# Changes to a nanobody against an AbiEi antitoxin domain protein

The target was the AbiEi antitoxin C-terminal domain-containing protein of Arthrobacter globiformis.

Target sequence: MSRIPMPPQLPNGSFLVDDAARLGLSVKQLTRDGIFAPSRGIRVPLHSTGSVADNVRAYSRLDPTCVLTHSTSARIFCICLPGWMDRDWRIHMARPADGCKPRRRNVVGHQLSFKPGEVVMFDGVRLTSPARTWLDLAALLSIDELVAAGDSIVVEHGEDFPVPRQALAAIADLKGIVGRHPGIPACAGSGRRGSPWT

Starting nanobody, numbered sequentially rather than by an antibody scheme: QVQLVESGGGLVQAGGSLRLSCAASGRDFSILLMGWFRQAPGKERDIVAAIKWSGGSTYYADSVKGRFTISRDNAKNTVYLQMNSLKPEDTAVYYCNALVRDRSDLTPYFSWGQGTQVTVSS

Here is the predicted structure of the unmutated complex.
Amino acid sequence: MSRIPMPPQLPNGSFLVDDAARLGLSVKQLTRDGIFAPSRGIRVPLHSTGSVADNVRAYSRLDPTCVLTHSTSARIFCICLPGWMDRDWRIHMARPADGCKPRRRNVVGHQLSFKPGEVVMFDGVRLTSPARTWLDLAALLSIDELVAAGDSIVVEHGEDFPVPRQALAAIADLKGIVGRHPGIPACAGSGRRGSPWT
Amino acid sequence: QVQLVESGGGLVQAGGSLRLSCAASGRDFSILLMGWFRQAPGKERDIVAAIKWSGGSTYYADSVKGRFTISRDNAKNTVYLQMNSLKPEDTAVYYCNALVRDRSDLTPYFSWGQGTQVTVSS
Repeated sequence: MSRIPMPPQLPNGSFLVDDAARLGLSVKQLTRDGIFAPSRGIRVPLHSTGSVADNVRAYSRLDPTCVLTHSTSARIFCICLPGWMDRDWRIHMARPADGCKPRRRNVVGHQLSFKPGEVVMFDGVRLTSPARTWLDLAALLSIDELVAAGDSIVVEHGEDFPVPRQALAAIADLKGIVGRHPGIPACAGSGRRGSPWT
Repeated sequence: QVQLVESGGGLVQAGGSLRLSCAASGRDFSILLMGWFRQAPGKERDIVAAIKWSGGSTYYADSVKGRFTISRDNAKNTVYLQMNSLKPEDTAVYYCNALVRDRSDLTPYFSWGQGTQVTVSS
């Protein structure tokens, strides 16, 4: 007759199973319908209204040495992606170059080195800056796709979005390329899903 | 660290052809993309053409489509720009540009050449 409502203490986004007691959640509540387990030790409420960052934050908390990269960072910064990449919701993460890639279900691991200013904290996650994200995507995108991504960085992250000074310098090197494709639409922020599991 | 050396510029009559070359040299790098920009007197530097090193995706500015062809020789780390049907409007300093990755630390960065003059007389 009656439905059991979701616990009010349930986070609006991803969380670690190891934090369940601190969050006031029982084991039974963690295994109920409406809570998805994308990786061992991580849970995401299926009807979360959280941002992309909210829904992947548990991955950053689980391994504080890892940095979100590529399409994961691009989504968080609303950088325009081609449809084929936008539909692939695997979490891109890198560990600084020491030979060990992150390995986990739903994670694409990378081995990357970072210069000062290329890793930032934004919305509670550790990720590559917009400029470094663009440079990393250059290995994956066609030139037209890379120009579209660059145009979105200039539009979305200019005056209204704080980025480190070093990242802005890298974007300045991009300007000779950006703007040659004014017909490629900027990424719209409002319709973007926060989770591939909804 | 990566050095880009352009060659092949010069003076040519309208309707003529030139072939520009740009060789990348240095230690422990890989090329992600290379391209050509040009700057006419009193104007900003504009993209002309670019090519992805892997897969060969190309880009051309509208003003040069059908007349210019970009190509690469991966073994020589060299990009070429074949310029046909040249017009006086093509007169500019042409700059080679590369996005490269340092193999030792995997950091991507841009490098620019010194430029080569192309002059098209009417």

All structures and effects on binding described here were computed predictions, not laboratory measurements.

## 1. L99→R

In the binder's CDR3, L99 rested against target L135. With L99→R, the predicted interface was far worse than that of the starting design, which remained the incumbent. The mutant could not be placed reliably, perhaps because a long, charged side chain suited this nonpolar surface poorly.

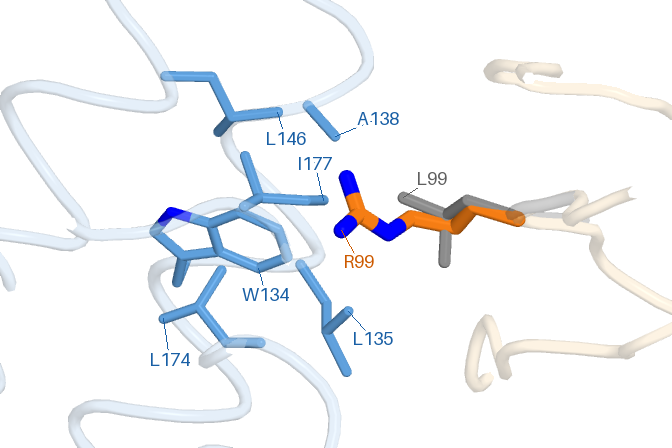
L99→R overlaid on the earlier pose, with the old side chain gray, the new one orange, and target residues including W134, L135 and I177 blue. In every panel, a dashed line is a polar contact in that particular model; the text counts only contacts that most of the models share.

## 2. S54→A + D105→S + P108→L

Binder S54 in CDR2 had no stable partner. In CDR3, the D105 backbone hydrogen-bonded to target S113, and P108 lay against target R132 and L135. The predicted outcome was a large loss of affinity, and no dependable binding geometry emerged. Removing proline may have relaxed a useful loop shape, although its effect was not isolated.

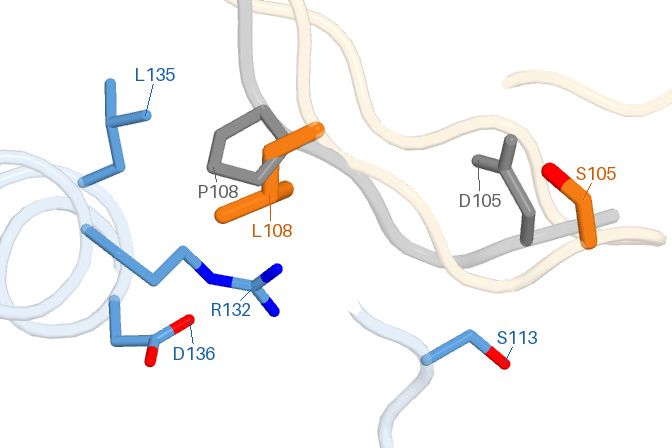
P108→L and D105→S beside target S113, R132, L135 and D136.

## 3. T107→Y

T107, in CDR3, contacted target K115. Modelled binding of the T107→Y mutant was severely impaired. Its position on the target was uncertain, but a plausible explanation was that an aromatic ring needed more room than the small threonine had occupied.

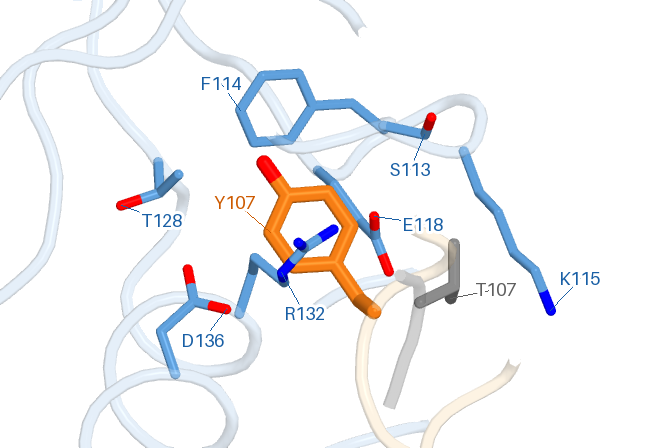
T107→Y superimposed on the earlier pose near target S113, K115 and R132.

## 4. S57→F + D105→P + F110→Y

S57 in CDR2 grazed target S142 and I143. In CDR3, the D105 backbone bonded to target S113, while F110 lay on target W134, L135 and I177. This mutant showed a large loss in computed affinity and no convincing complex. Proline may have distorted the loop, or the tyrosine hydroxyl may have suited its hydrophobic surroundings poorly; the changes could not be separated.

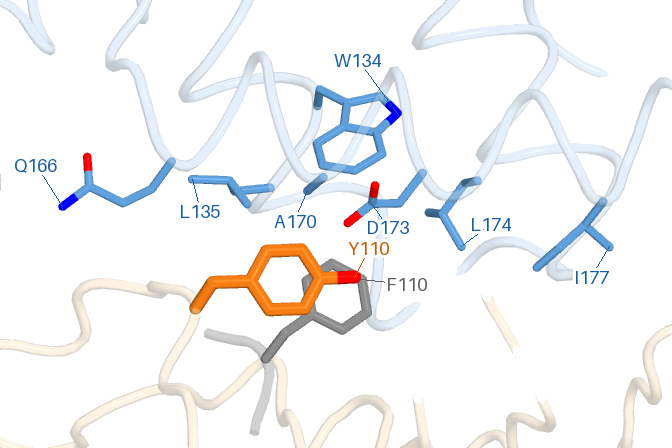
F110→Y among target residues including W134, L135, D173 and I177.

## 5. Y59→E + R101→V + F110→D

Y59 in CDR2 leaned on target I143. In CDR3, R101 brushed target A139, and F110 covered target W134, L135 and I177. The mutant was predicted to bind less tightly than the incumbent. Its contacts could not be assigned, though exchanging two aromatic rings for carboxylates probably sacrificed hydrophobic packing.

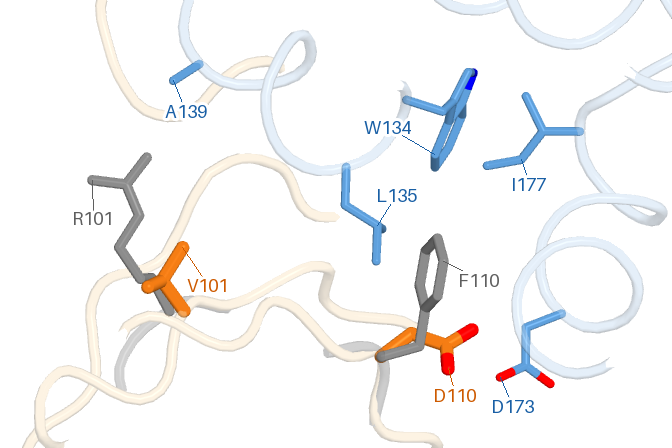
F110→D and R101→V overlaid on the earlier pose near target W134, L135, A139 and I177.

## 6. L99→V

The incumbent was still the starting design, whose L99 touched target L135. With L99→V, the binder's predicted hold tightened, and this mutant became the incumbent.

V99 met target W134 in a shifted pose. Elsewhere, binder E44 formed a salt bridge with target R180, and binder A50 and W112 reached target I143 and G176, respectively. Valine is hydrophobic like leucine but one carbon smaller, which may have let the surrounding surfaces settle together.

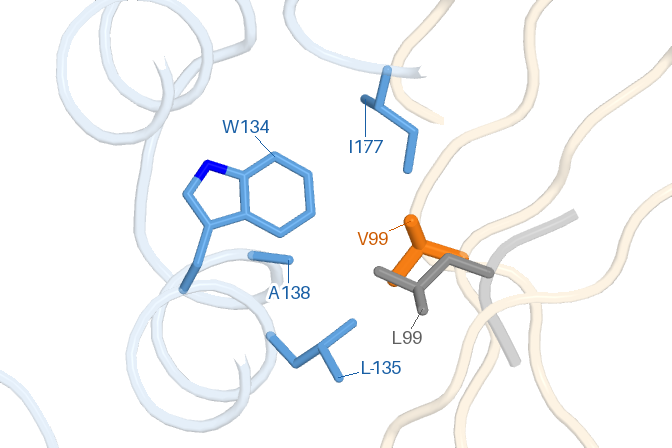
L99→V with target W134, L135, A138 and I177.

## 7. Y59→E + N97→I + P108→D

In the new incumbent, Y59 contacted target I143 and H181, N97 of CDR3 met target I177, and P108 lay on target R132 and L135. The mutant's computed interface was far poorer, with no trustworthy placement. Aspartate at 108 may have cost both rigidity and nonpolar contact, but either accompanying change could have contributed.

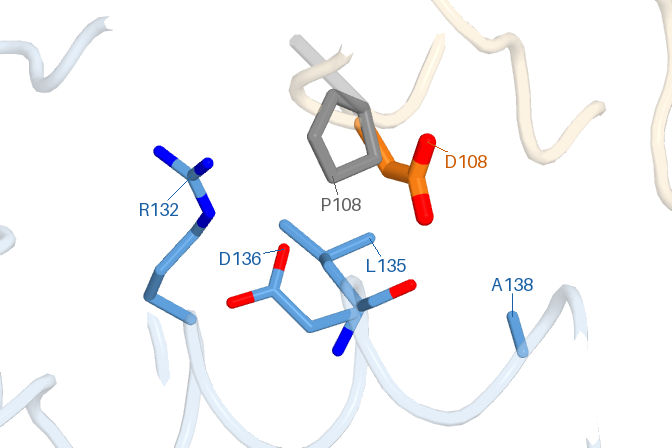
P108→D placed on the earlier pose beside target R132, L135 and D136.

## 8. Y109→L

Y109 in CDR3 made only glancing contact with target K115 and L135. For Y109→L, the prediction was a steep loss of affinity, and the arrangement of the complex was unresolved. Such sparse contacts did not explain the result; the ring might have supported the loop's own shape.

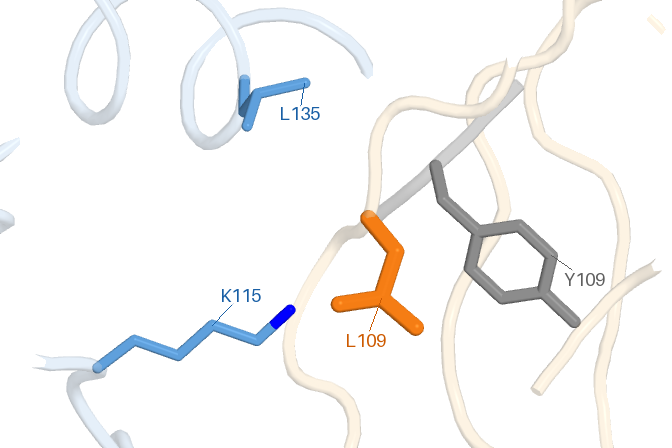
Y109→L next to target K115 and L135.

## 9. F110→D

Binder F110 lay against target W134, L135, D173 and I177. Predicted binding of the F110→D mutant was greatly impaired. The binder moved, leaving D110 only skimming target L135 and Q166. Framework F37 lost target G176 and I177, and binder E44 lost its salt bridge to target R180. This single change suggested that a large nonpolar side chain here helped seat the wider interface, whereas a carboxylate was costly to shield from water.

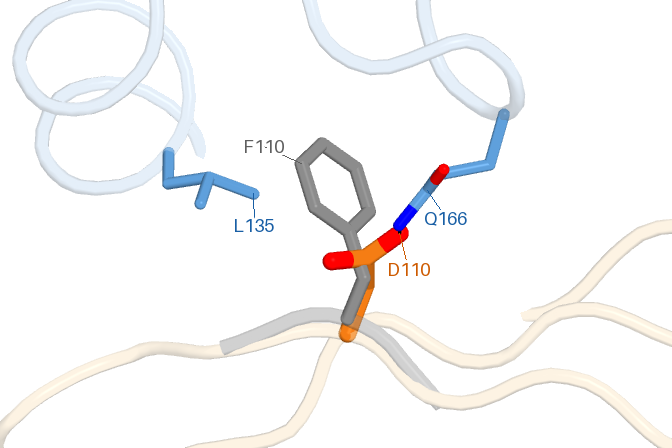
F110→D near target L135 and Q166, with the old binder superimposed on the new pose.

## 10. V99→L + T107→P + P108→R

Binder V99 contacted target W134, T107 lightly touched target S113, K115 and R132, and P108 rested on target R132 and L135. The mutant suffered a large loss in modelled affinity and lacked a well-defined pose. It reversed a favorable change, and moving the proline while placing arginine near target R132 may have added strain and charge repulsion.

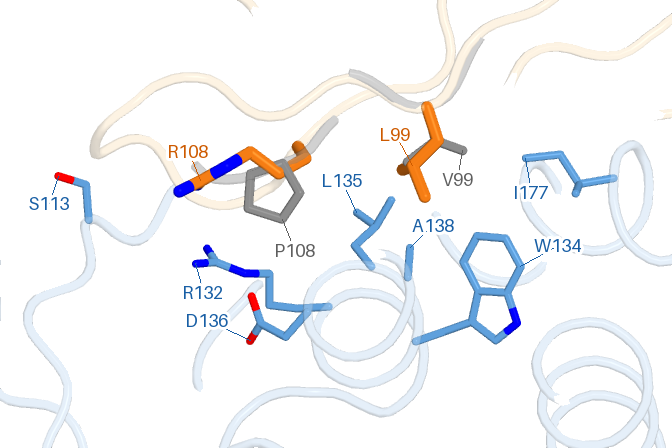
P108→R and V99→L overlaid on the earlier pose with target R132, W134, L135 and D136.

## 11. K52→L + P108→K + F110→A

K52 in CDR2 hydrogen-bonded to the backbone of target A138 and L141 and lay along I143. Binder P108 and F110 together covered target R132, W134, L135, D173 and I177. The mutant was expected to bind far less tightly than the incumbent, and no reliable contacts emerged. Leucine cannot donate lysine's side-chain hydrogen bonds, nor can alanine fill a ring's space, so several anchors were probably weakened together.

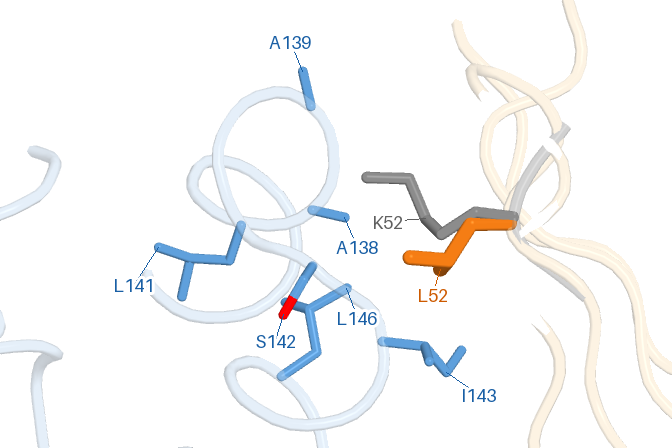
K52→L set on the earlier pose beside target A138, L141 and I143.

## 12. V99→F

The incumbent's V99 sat against target W134. With V99→F, the predicted hold loosened sharply, leaving the binder's placement in doubt. Hydrophobicity alone was apparently insufficient: valine outperformed leucine, while phenylalanine and arginine both fared badly, consistent with limited space at this position.

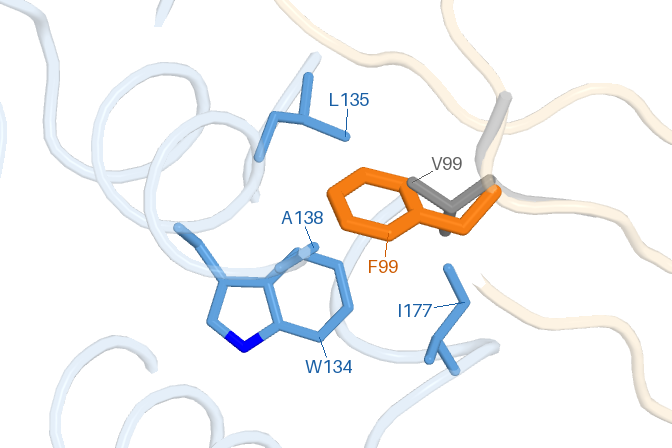
V99→F superimposed on the earlier pose among target W134, L135, A138 and I177.

## 13. Y59→R + D105→S + F110→M

Binder Y59 touched target I143 and H181, D105 hydrogen-bonded to target S113, and F110 contacted target W134, L135, D173 and I177. The predicted interface was better than the incumbent's, and all three changes were carried forward alongside V99.

In the adjusted pose, R59 retained target I143 and formed a salt bridge with target D144. S105 bonded backbone to backbone with target S113, and M110 lay on target W134. Binder P108 gained target D136, while the contacts of binder E44 and W112 with target R180 and G176 disappeared. Arginine's pairing of an aliphatic stem with a positive tip plausibly suited adjacent nonpolar and acidic residues, although no single change could be credited.

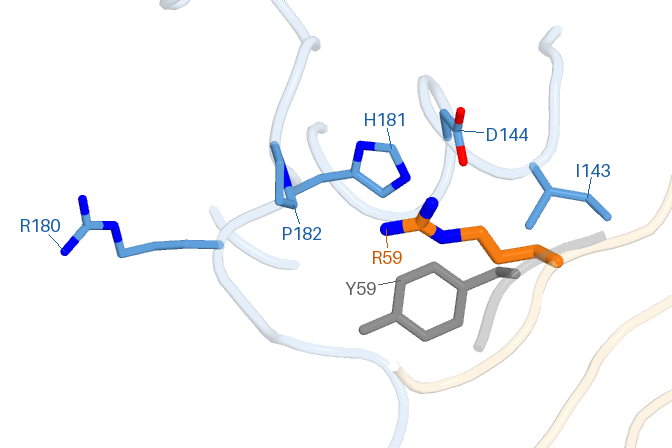
Y59→R with target I143, D144 and H181.

## 14. R59→V + P108→H + M110→V

Binder R59 engaged target I143 and D144, P108 met target R132, L135 and D136, and M110 touched target W134. The computed outcome was a large drop in affinity, without a credible pose. Valine at 59 could not preserve the salt bridge, but losing proline or shortening residue 110 may have mattered as much.

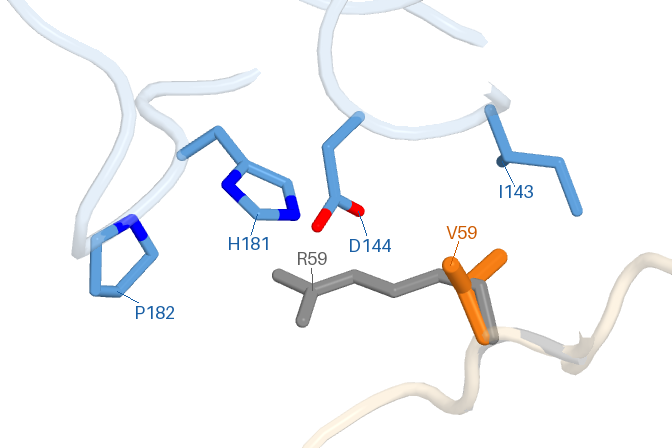
R59→V overlaid on the earlier pose near target I143 and D144.

## 15. S57→N

S57 in CDR2 only just reached target I143. Predicted binding of the S57→N mutant was essentially unchanged, and the incumbent was retained. The pose shifted, and N57 both rested on target I143 and hydrogen-bonded to its backbone. The added bond brought no evident benefit, possibly because it merely replaced bonds to water.

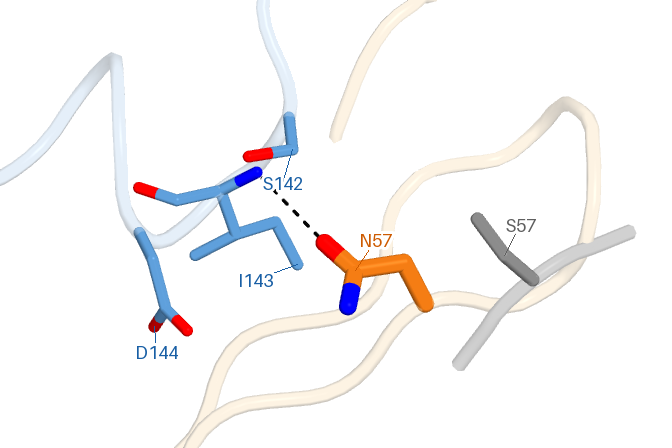
S57→N alongside target S142, I143 and D144.

## 16. I51→L + S57→N + M110→F

I51 and S57 in CDR2 each grazed target I143, while binder M110 contacted target W134. This mutant gained predicted affinity and became the incumbent.

L51 remained marginal to the interface, and N57 again bonded to the backbone of target I143. As the binder repositioned, F110 settled on target L135, Q166, A167 and A170. Framework F37 and I47 gained target D173 and I177, respectively, and binder K52 gained target A139. Binder V99 lost target W134, and binder P108 lost target D136. Since S57→N alone had been neutral, the gain probably involved one or both of the other changes, perhaps in combination with it.

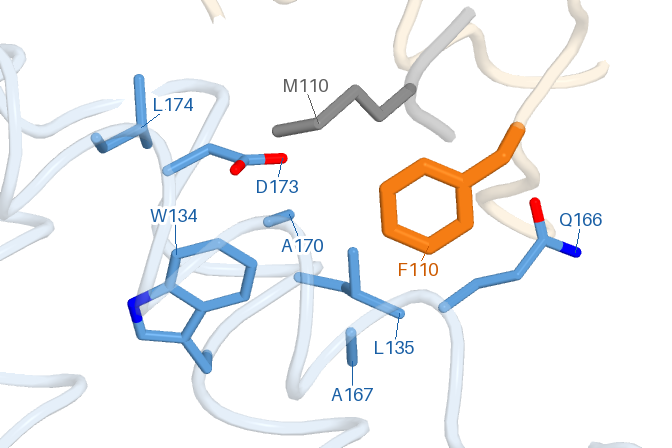
M110→F among target W134, L135, Q166, A167 and A170.

## The final design and the target's preferences

The best design was mutant 16, which differed from the start by I51→L + S57→N + Y59→R + L99→V + D105→S. Its interface was modelled with confidence, and its predicted binding was far better than that of the starting nanobody.

Final sequence: QVQLVESGGGLVQAGGSLRLSCAASGRDFSILLMGWFRQAPGKERDIVAALKWSGGNTRYADSVKGRFTISRDNAKNTVYLQMNSLKPEDTAVYYCNAVVRDRSSLTPYFSWGQGTQVTVSS

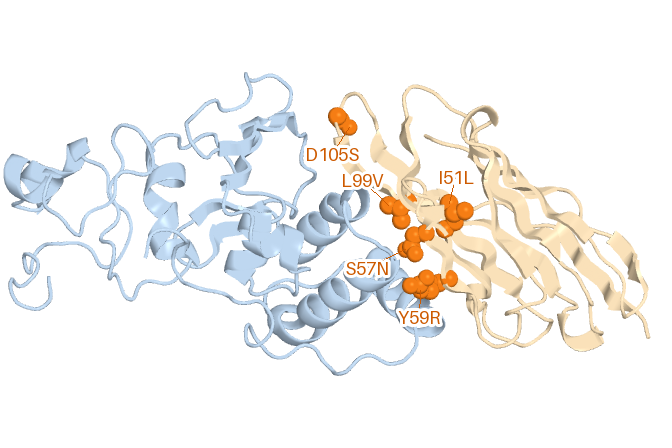
The whole final complex, with the target pale blue, the binder pale orange, and side chains differing from the start as orange spheres.

The predictions favored a CDR2 gathered around target I143. Binder K52 donated hydrogen bonds to the backbone of target A138 and L141, while binder R59 combined nonpolar contact with a salt bridge to target D144. Binder position 57 accepted serine or asparagine about equally. Hydrophobic support came from CDR1 L32 and L33, on target A138, A139, I143 and L174, and from framework F37 and I47, on target D173 and I177.

In CDR3, the predictions favored small, nonpolar valine at 99 and a large hydrophobic residue, phenylalanine or methionine, at 110. Between them, S105 and T107 bonded to the backbone of target S113, L106 lay on target L112, and P108 rested on target R132 and L135.

Single changes argued against arginine or phenylalanine at binder position 99, tyrosine at 107, leucine in place of Y109, and aspartate at 110. Every mutant lacking P108 also had far worse predicted binding, so retaining that proline appeared prudent, although it was never changed alone.